Student: What is the starting design, and how does it sit on its target?

The target, an SRPBCC domain-containing protein from Mucilaginibacter: MKIVPIIKQIEIAAPADKVWRALFNNELNRQWLSIFSAGTYAETDWSTGSNVLFVDGANDGIIGHIVTNNPHTEMVIKYDGFIYKGVQDVSSEQAQAYKGSHEVYKLTDKGGSTVLDISAAMGEDYLELMLVAWDEALAKIKSLAEGLN

The starting 63-residue minibinder: MKEYKGKILSDEFFPVGDDPELYLRVIRVRLTDDDGDTIEKTVEFKVRKEDMDKKYMWIFFQQ

Predicted complex (target, then binder):
Amino acid sequence: MKIVPIIKQIEIAAPADKVWRALFNNELNRQWLSIFSAGTYAETDWSTGSNVLFVDGANDGIIGHIVTNNPHTEMVIKYDGFIYKGVQDVSSEQAQAYKGSHEVYKLTDKGGSTVLDISAAMGEDYLELMLVAWDEALAKIKSLAEGLN
Amino acid sequence: MKEYKGKILSDEFFPVGDDPELYLRVIRVRLTDDDGDTIEKTVEFKVRKEDMDKKYMWIFFQQ
Repeated sequence: MKIVPIIKQIEIAAPADKVWRALFNNELNRQWLSIFSAGTYAETDWSTGSNVLFVDGANDGIIGHIVTNNPHTEMVIKYDGFIYKGVQDVSSEQAQAYKGSHEVYKLTDKGGSTVLDISAAMGEDYLELMLVAWDEALAKIKSLAEGLN
Repeated sequence: MKEYKGKILSDEFFPVGDDPELYLRVIRVRLTDDDGDTIEKTVEFKVRKEDMDKKYMWIFFQQ
């Protein structure tokens, strides 16, 4: 399975601290994660070195860990495997192909607005579908961040 | 590198062999680049019956 990058950029009319909150506050985070699959939330404390589980309402998801957490600037997550119907898979050929891929969020503060750069990884057979999903997620992130006081 | 915006045009399910729990999901996507030019792509993968109601999935690889 060939893994290919997804690279997106969006300008958000909010300062970086509000964008960061929309991205990683657990209540706001689950609102935009649900775009990818209904009921998805992150099981993590977001601290560097911690595990993260992204798990939906059917107990499907992704296993990873936090590589970088520089508040208001950069979050980097490294993937370790999958969860399918509650069963973790870190050893299959598919999990091993995905293992070590990164999900990167980089925020550049522009004095009252923020440029958010994301980089994610996906199996090439799903790229076009996941481009749609990320566009929807980014629009939601923008809406959440711009709605904060 | 060109940035694409995507739109789902269709999303259909077809039986696979005689297995009543397995379907081929076929999704057509229109991609539009920064210049307004479009291309259409087909994304297809097998899904189990229990996963047919998901628009996107975290794990496409467990098949």

Tutor: Structures and outcomes here are all computed, with no experiment behind them. The binder's strands lie against a target helix bearing Glu128, Leu129 and Val132. From a binder loop, Tyr56 reaches that helix and the target's Ile35 and Phe36, while Trp58 lies against Phe36, Thr40 and Ile62. Each round is compared with the incumbent, the best design so far.

Student: What's the predicted binding outcome of E3S/I8V?

Tutor: No meaningful shift. The binder's Glu3 only grazes the target, and serine makes no lasting contact. Val8 keeps the target's Val132 but loses Leu129, which seems dispensable for this position.

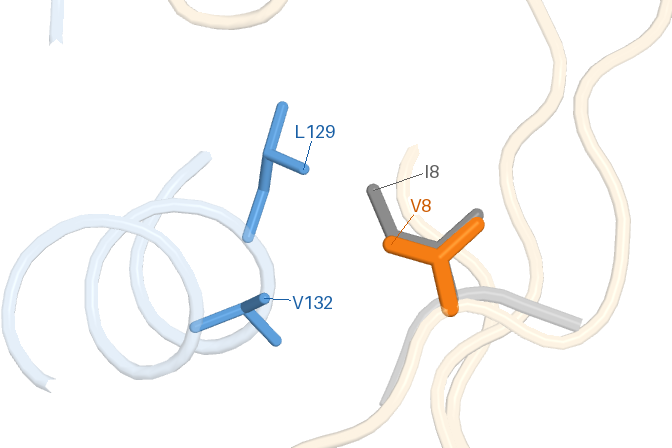
I8V beside the target's Leu129 and Val132, with the old side chain gray, the new one orange and target residues blue. The close-ups each come from a single predicted structure, whose polar contacts are dashed; the description keeps to bonds found in a majority of the models.

Student: Is F45Y/K54F something I'd regret ordering?

Tutor: Probably; predicted binding gets far worse, with no reliable pose. The binder's Phe45 rests on the target's Tyr126 and Leu129, and its Lys54 pairs with the target's Asp56 and Asp60. Burying a hydroxyl or removing the charge could each be costly.

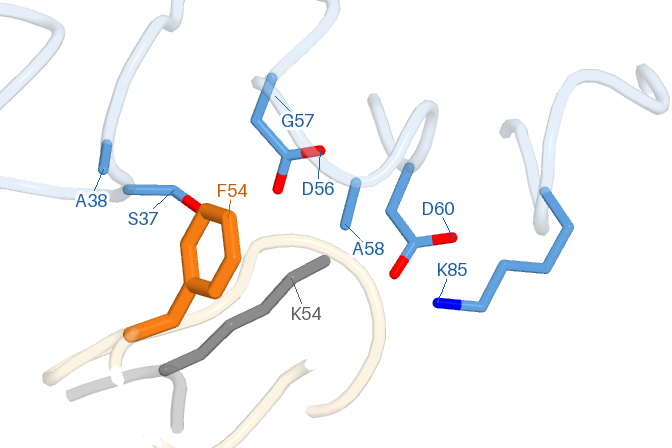
K54F with the target's Asp56, Asp60 and Lys85.

Student: If I tried R48M/K54Y/W58M, what would you anticipate?

Tutor: A steep predicted decline, and no trustworthy placement. The binder's Arg48 merely brushes the target's Tyr84, but Lys54's salt bridges and Trp58's broad ring go too, so the cause is unresolved.

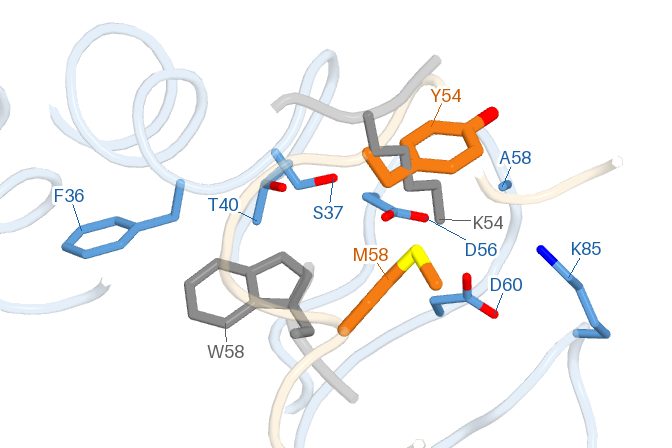
W58M and K54Y laid onto the earlier pose, near the target's Phe36, Thr40, Asp56 and Asp60.

Student: What's the computed outcome of V29N/R48F?

Tutor: A large reduction, leaving the pose uncertain. The binder's Val29 lies against the target's Glu128. Asparagine is polar and suits strands less well, which may matter, though the mutation at 48 could also contribute.

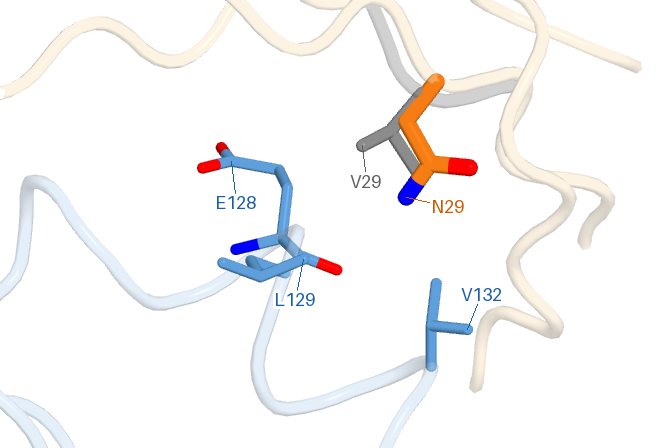
V29N laid onto the earlier pose, near the target's Glu128, Leu129 and Val132.

Student: Would I regret ordering Y56T/Q63H?

Tutor: Probably; binding is predicted to be far worse, without a dependable pose. The binder's Tyr56 nestles among the target's Ile35, Phe36, Leu129, Val132 and Ala133 and hydrogen-bonds to Glu136. Threonine cannot span that space, making it a likelier cause than replacing the binder's Gln63, which hardly meets the target.

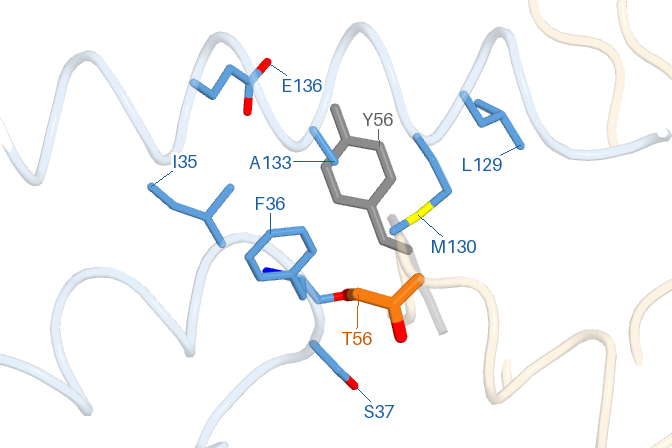
Y56T with the target's Ile35, Phe36, Leu129 and Glu136.

Student: What would you anticipate from V29W/K41V/Y56R?

Tutor: A sharp predicted decline, with no credible pose. The binder's Val29 and Lys41 both touch the target's Glu128, and arginine would bring charge into Tyr56's largely nonpolar site. Any of these could be responsible.

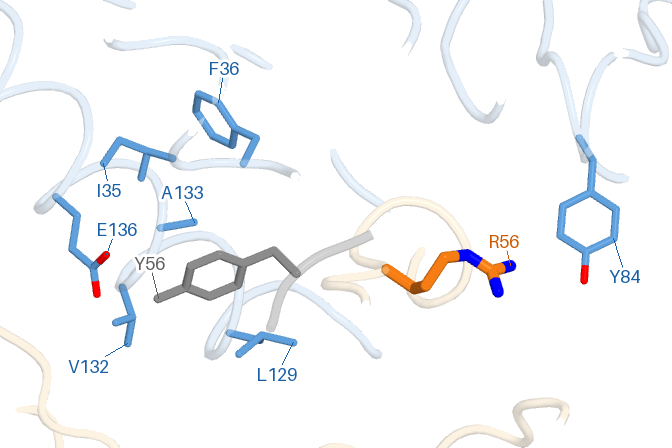
Y56R laid onto the earlier pose, near the target's Ile35, Phe36, Val132 and Glu136.

Student: What's the modelled outcome of I8M/V29P/K54Q?

Tutor: A large reduction, and the placement is unreliable. Proline may disrupt the binder's strand, glutamine cannot form Lys54's salt bridges, and methionine is floppier than Ile8. The starting design remains the incumbent.

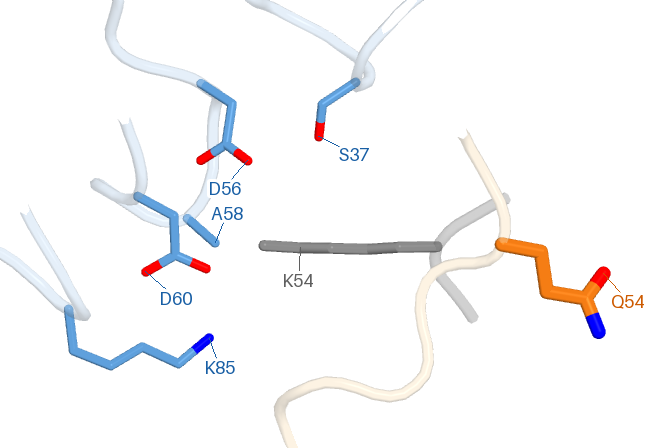
K54Q laid onto the earlier pose, near the target's Asp56, Asp60 and Lys85.

Student: Would I regret E3K/F61M?

Tutor: Not really; predicted binding is about the same. The binder's Lys3 hydrogen-bonds to the target's Gln9. Its Met61 keeps phenylalanine's contact with the target's Phe82 and adds Ile62, Tyr98 and Met122. The added contacts bring no clear gain, so the incumbent stays.

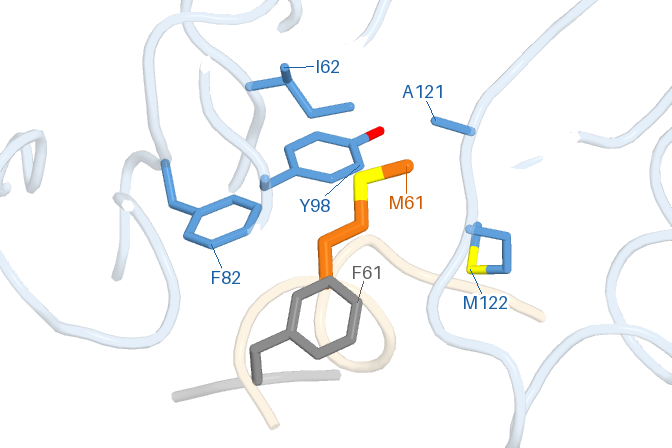
F61M, with the old binder laid onto the new pose, near the target's Ile62, Phe82, Tyr98 and Met122.

Student: If I tried V43L/Q63R, what would you expect?

Tutor: A predicted improvement. The binder's Leu43 keeps the target's Leu129 and also reaches Glu128, while its Arg63 lies against the target's Tyr84 and hydrogen-bonds to it. Both longer side chains plausibly close gaps, though their shares are unknown. This becomes the incumbent.

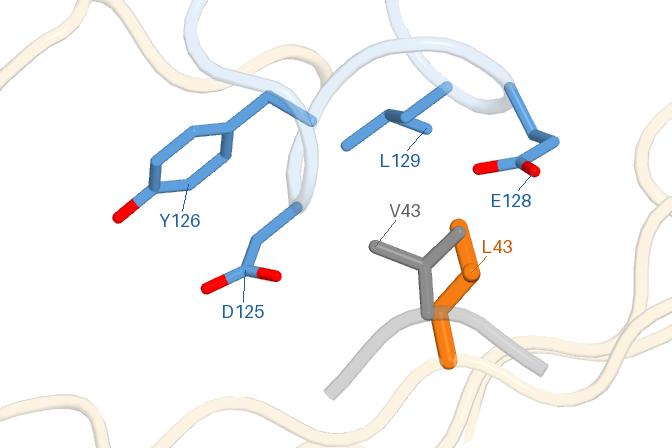
V43L with the target's Asp125, Tyr126, Glu128 and Leu129.

Student: What's the predicted outcome of Y4S/E50L/R63L?

Tutor: A reduction. The binder's Ser4 preserves the backbone hydrogen bond to the target's Lys8. But the leucines give up Glu50's salt bridge to the target's Lys85 and Arg63's hold on its Tyr84. Those losses seem the likelier explanation.

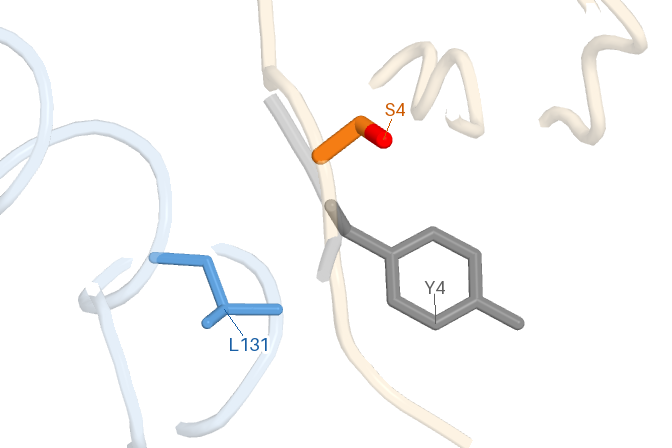
Y4S with the target's Leu131.

Student: Is E3R/G6A/W58L an order I'd regret?

Tutor: No, it improves predicted binding. The binder's Arg3 lies along the target's Ile7, Lys8 and Gln9. Ala6 keeps the backbone bond to the target's Asp135, and its methyl meets Leu131 and Val132. Leu58 covers less than tryptophan, touching the target's Thr40, Asp56 and Gly61, but the binder's Met57 gains a backbone bond to Phe36. Perhaps the loop settles better, though no mutation is isolated. All are carried into the new incumbent.

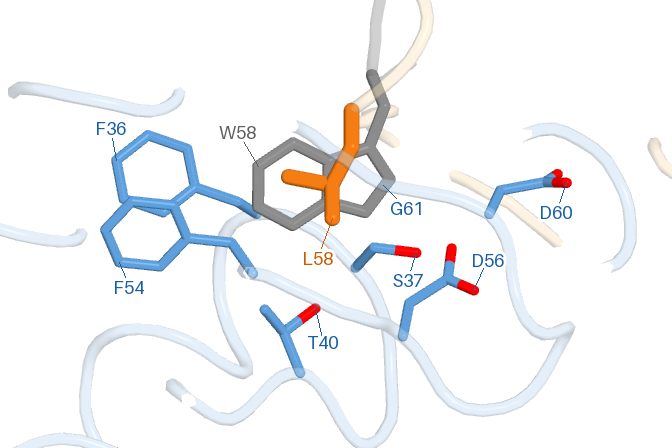
W58L with the target's Phe36, Thr40, Asp56 and Gly61.

Student: What would you anticipate from D51A/Q62N?

Tutor: A predicted decline. Binder position 51 has no lasting contact either way. The binder's Gln62 hydrogen-bonds to the target's Tyr126, whereas the shorter asparagine scarcely reaches it, which may explain the drop.

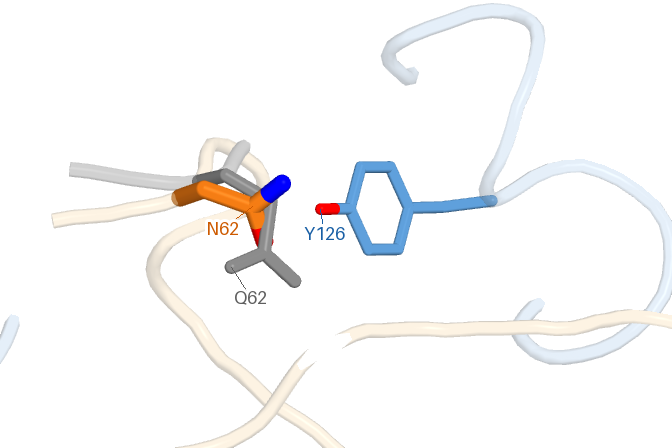
Q62N with the target's Tyr126.

Student: What's the computed outcome of M57F/I59A?

Tutor: A large reduction. The binder's Phe57 keeps its backbone bond but trades the target's Tyr126 and Leu129 for Phe36, Ser37 and Ile62. Ala59 touches the target's Tyr126, abandoning isoleucine's contacts with Asp60 and Tyr84. The loop apparently rearranges into a poorer fit.

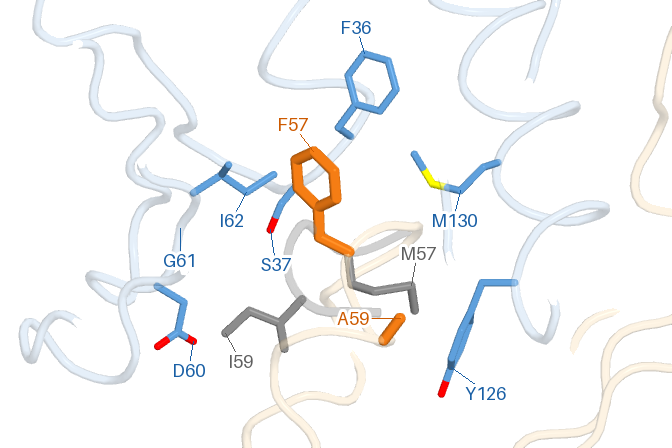
M57F and I59A with the target's Phe36, Asp60, Ile62 and Tyr126.

Student: Would I regret ordering M1F/L43H?

Tutor: Probably; predicted binding gets worse. The binder's Phe1 loses methionine's contacts with the target's Pro5 and Ile7. His43 leaves the target's Glu128 and Leu129 for Asp125, hydrogen-bonding to its backbone. That bond seemingly fails to repay the lost packing.

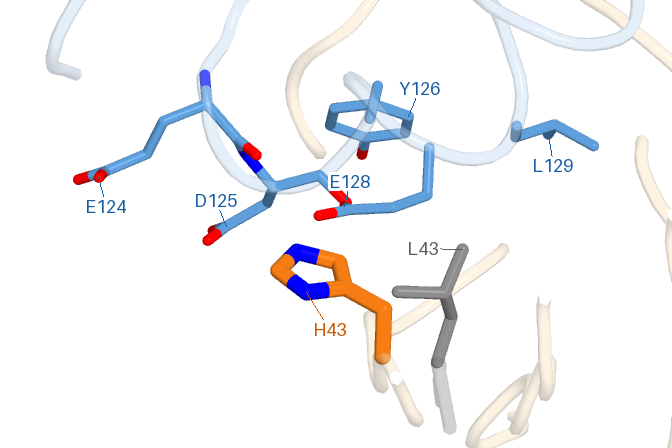
L43H with the target's Asp125, Glu128 and Leu129.

Student: If I tried M57F/I59A/Q62N, what would you expect?

Tutor: A steep predicted decline, with no convincing pose. It combines the earlier loop pair with the shortened side chain at binder position 62, plausibly disturbing the hold on the target's Tyr126 from both sides.

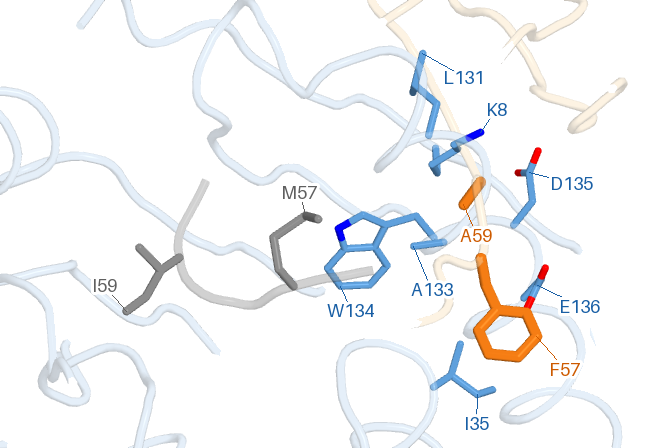
M57F and I59A laid onto the earlier pose, with the target's Ile35, Ala133, Trp134 and Glu136.

Student: What's the modelled outcome of K55H/R63F?

Tutor: A large reduction. The binder's Lys55 forms a salt bridge with the target's Glu136, while histidine only skims Ile35. Phe63 loses the target's Tyr84, and the binder's Met57 slips off Tyr126 and Leu129. Either lost anchor might loosen the loop.

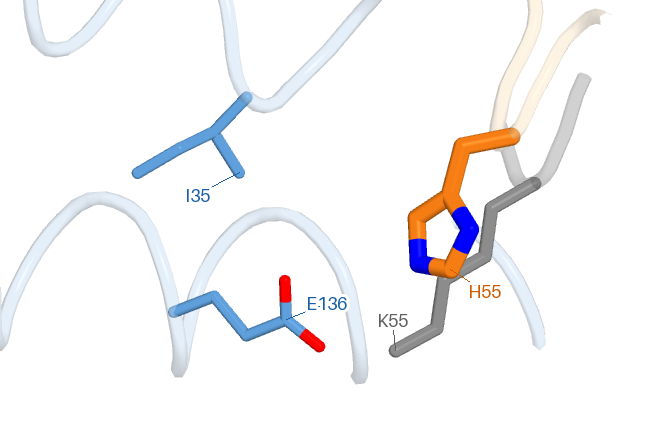
K55H with the target's Ile35 and Glu136.

Student: Which design is best overall?

Tutor: The one carrying V43L/Q63R and E3R/G6A/W58L. It is predicted to bind far better than the start, with a confidently modelled interface.

Its sequence: MKRYKAKILSDEFFPVGDDPELYLRVIRVRLTDDDGDTIEKTLEFKVRKEDMDKKYMLIFFQR

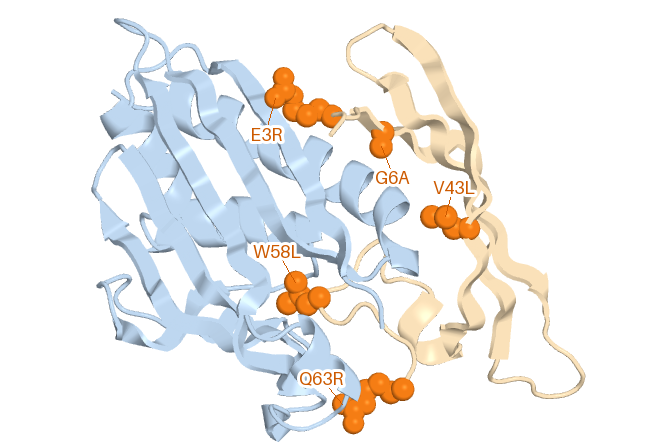
The final complex, with the target pale blue, the binder pale orange and side chains that differ from the start as orange spheres.

Student: So what does this target want from a binder?

Tutor: The predictions favor nonpolar cover for its helix around Leu129 and Val132, from the binder's Ala6, Ile8, Ile27, Leu43 and Phe45, with Val29 against the target's Glu128. In the binder's loop they favor a large aromatic at 56, flexible methionine at 57, and leucine and isoleucine at 58 and 59, with Phe60 and Phe61 covering the target's Tyr98 and Phe82.

Long polar binder side chains suit the edges: Arg3 by the target's Gln9, Lys55 by Glu136, Gln62 by Tyr126 and Arg63 by Tyr84. Because mutations come in groups, these preferences are inferences. The predictions argue against shrinking or charging the binder's Tyr56, replacing Val29 or Lys54, changing Met57 and Ile59 together, and swapping its polar anchors for shorter or greasy residues.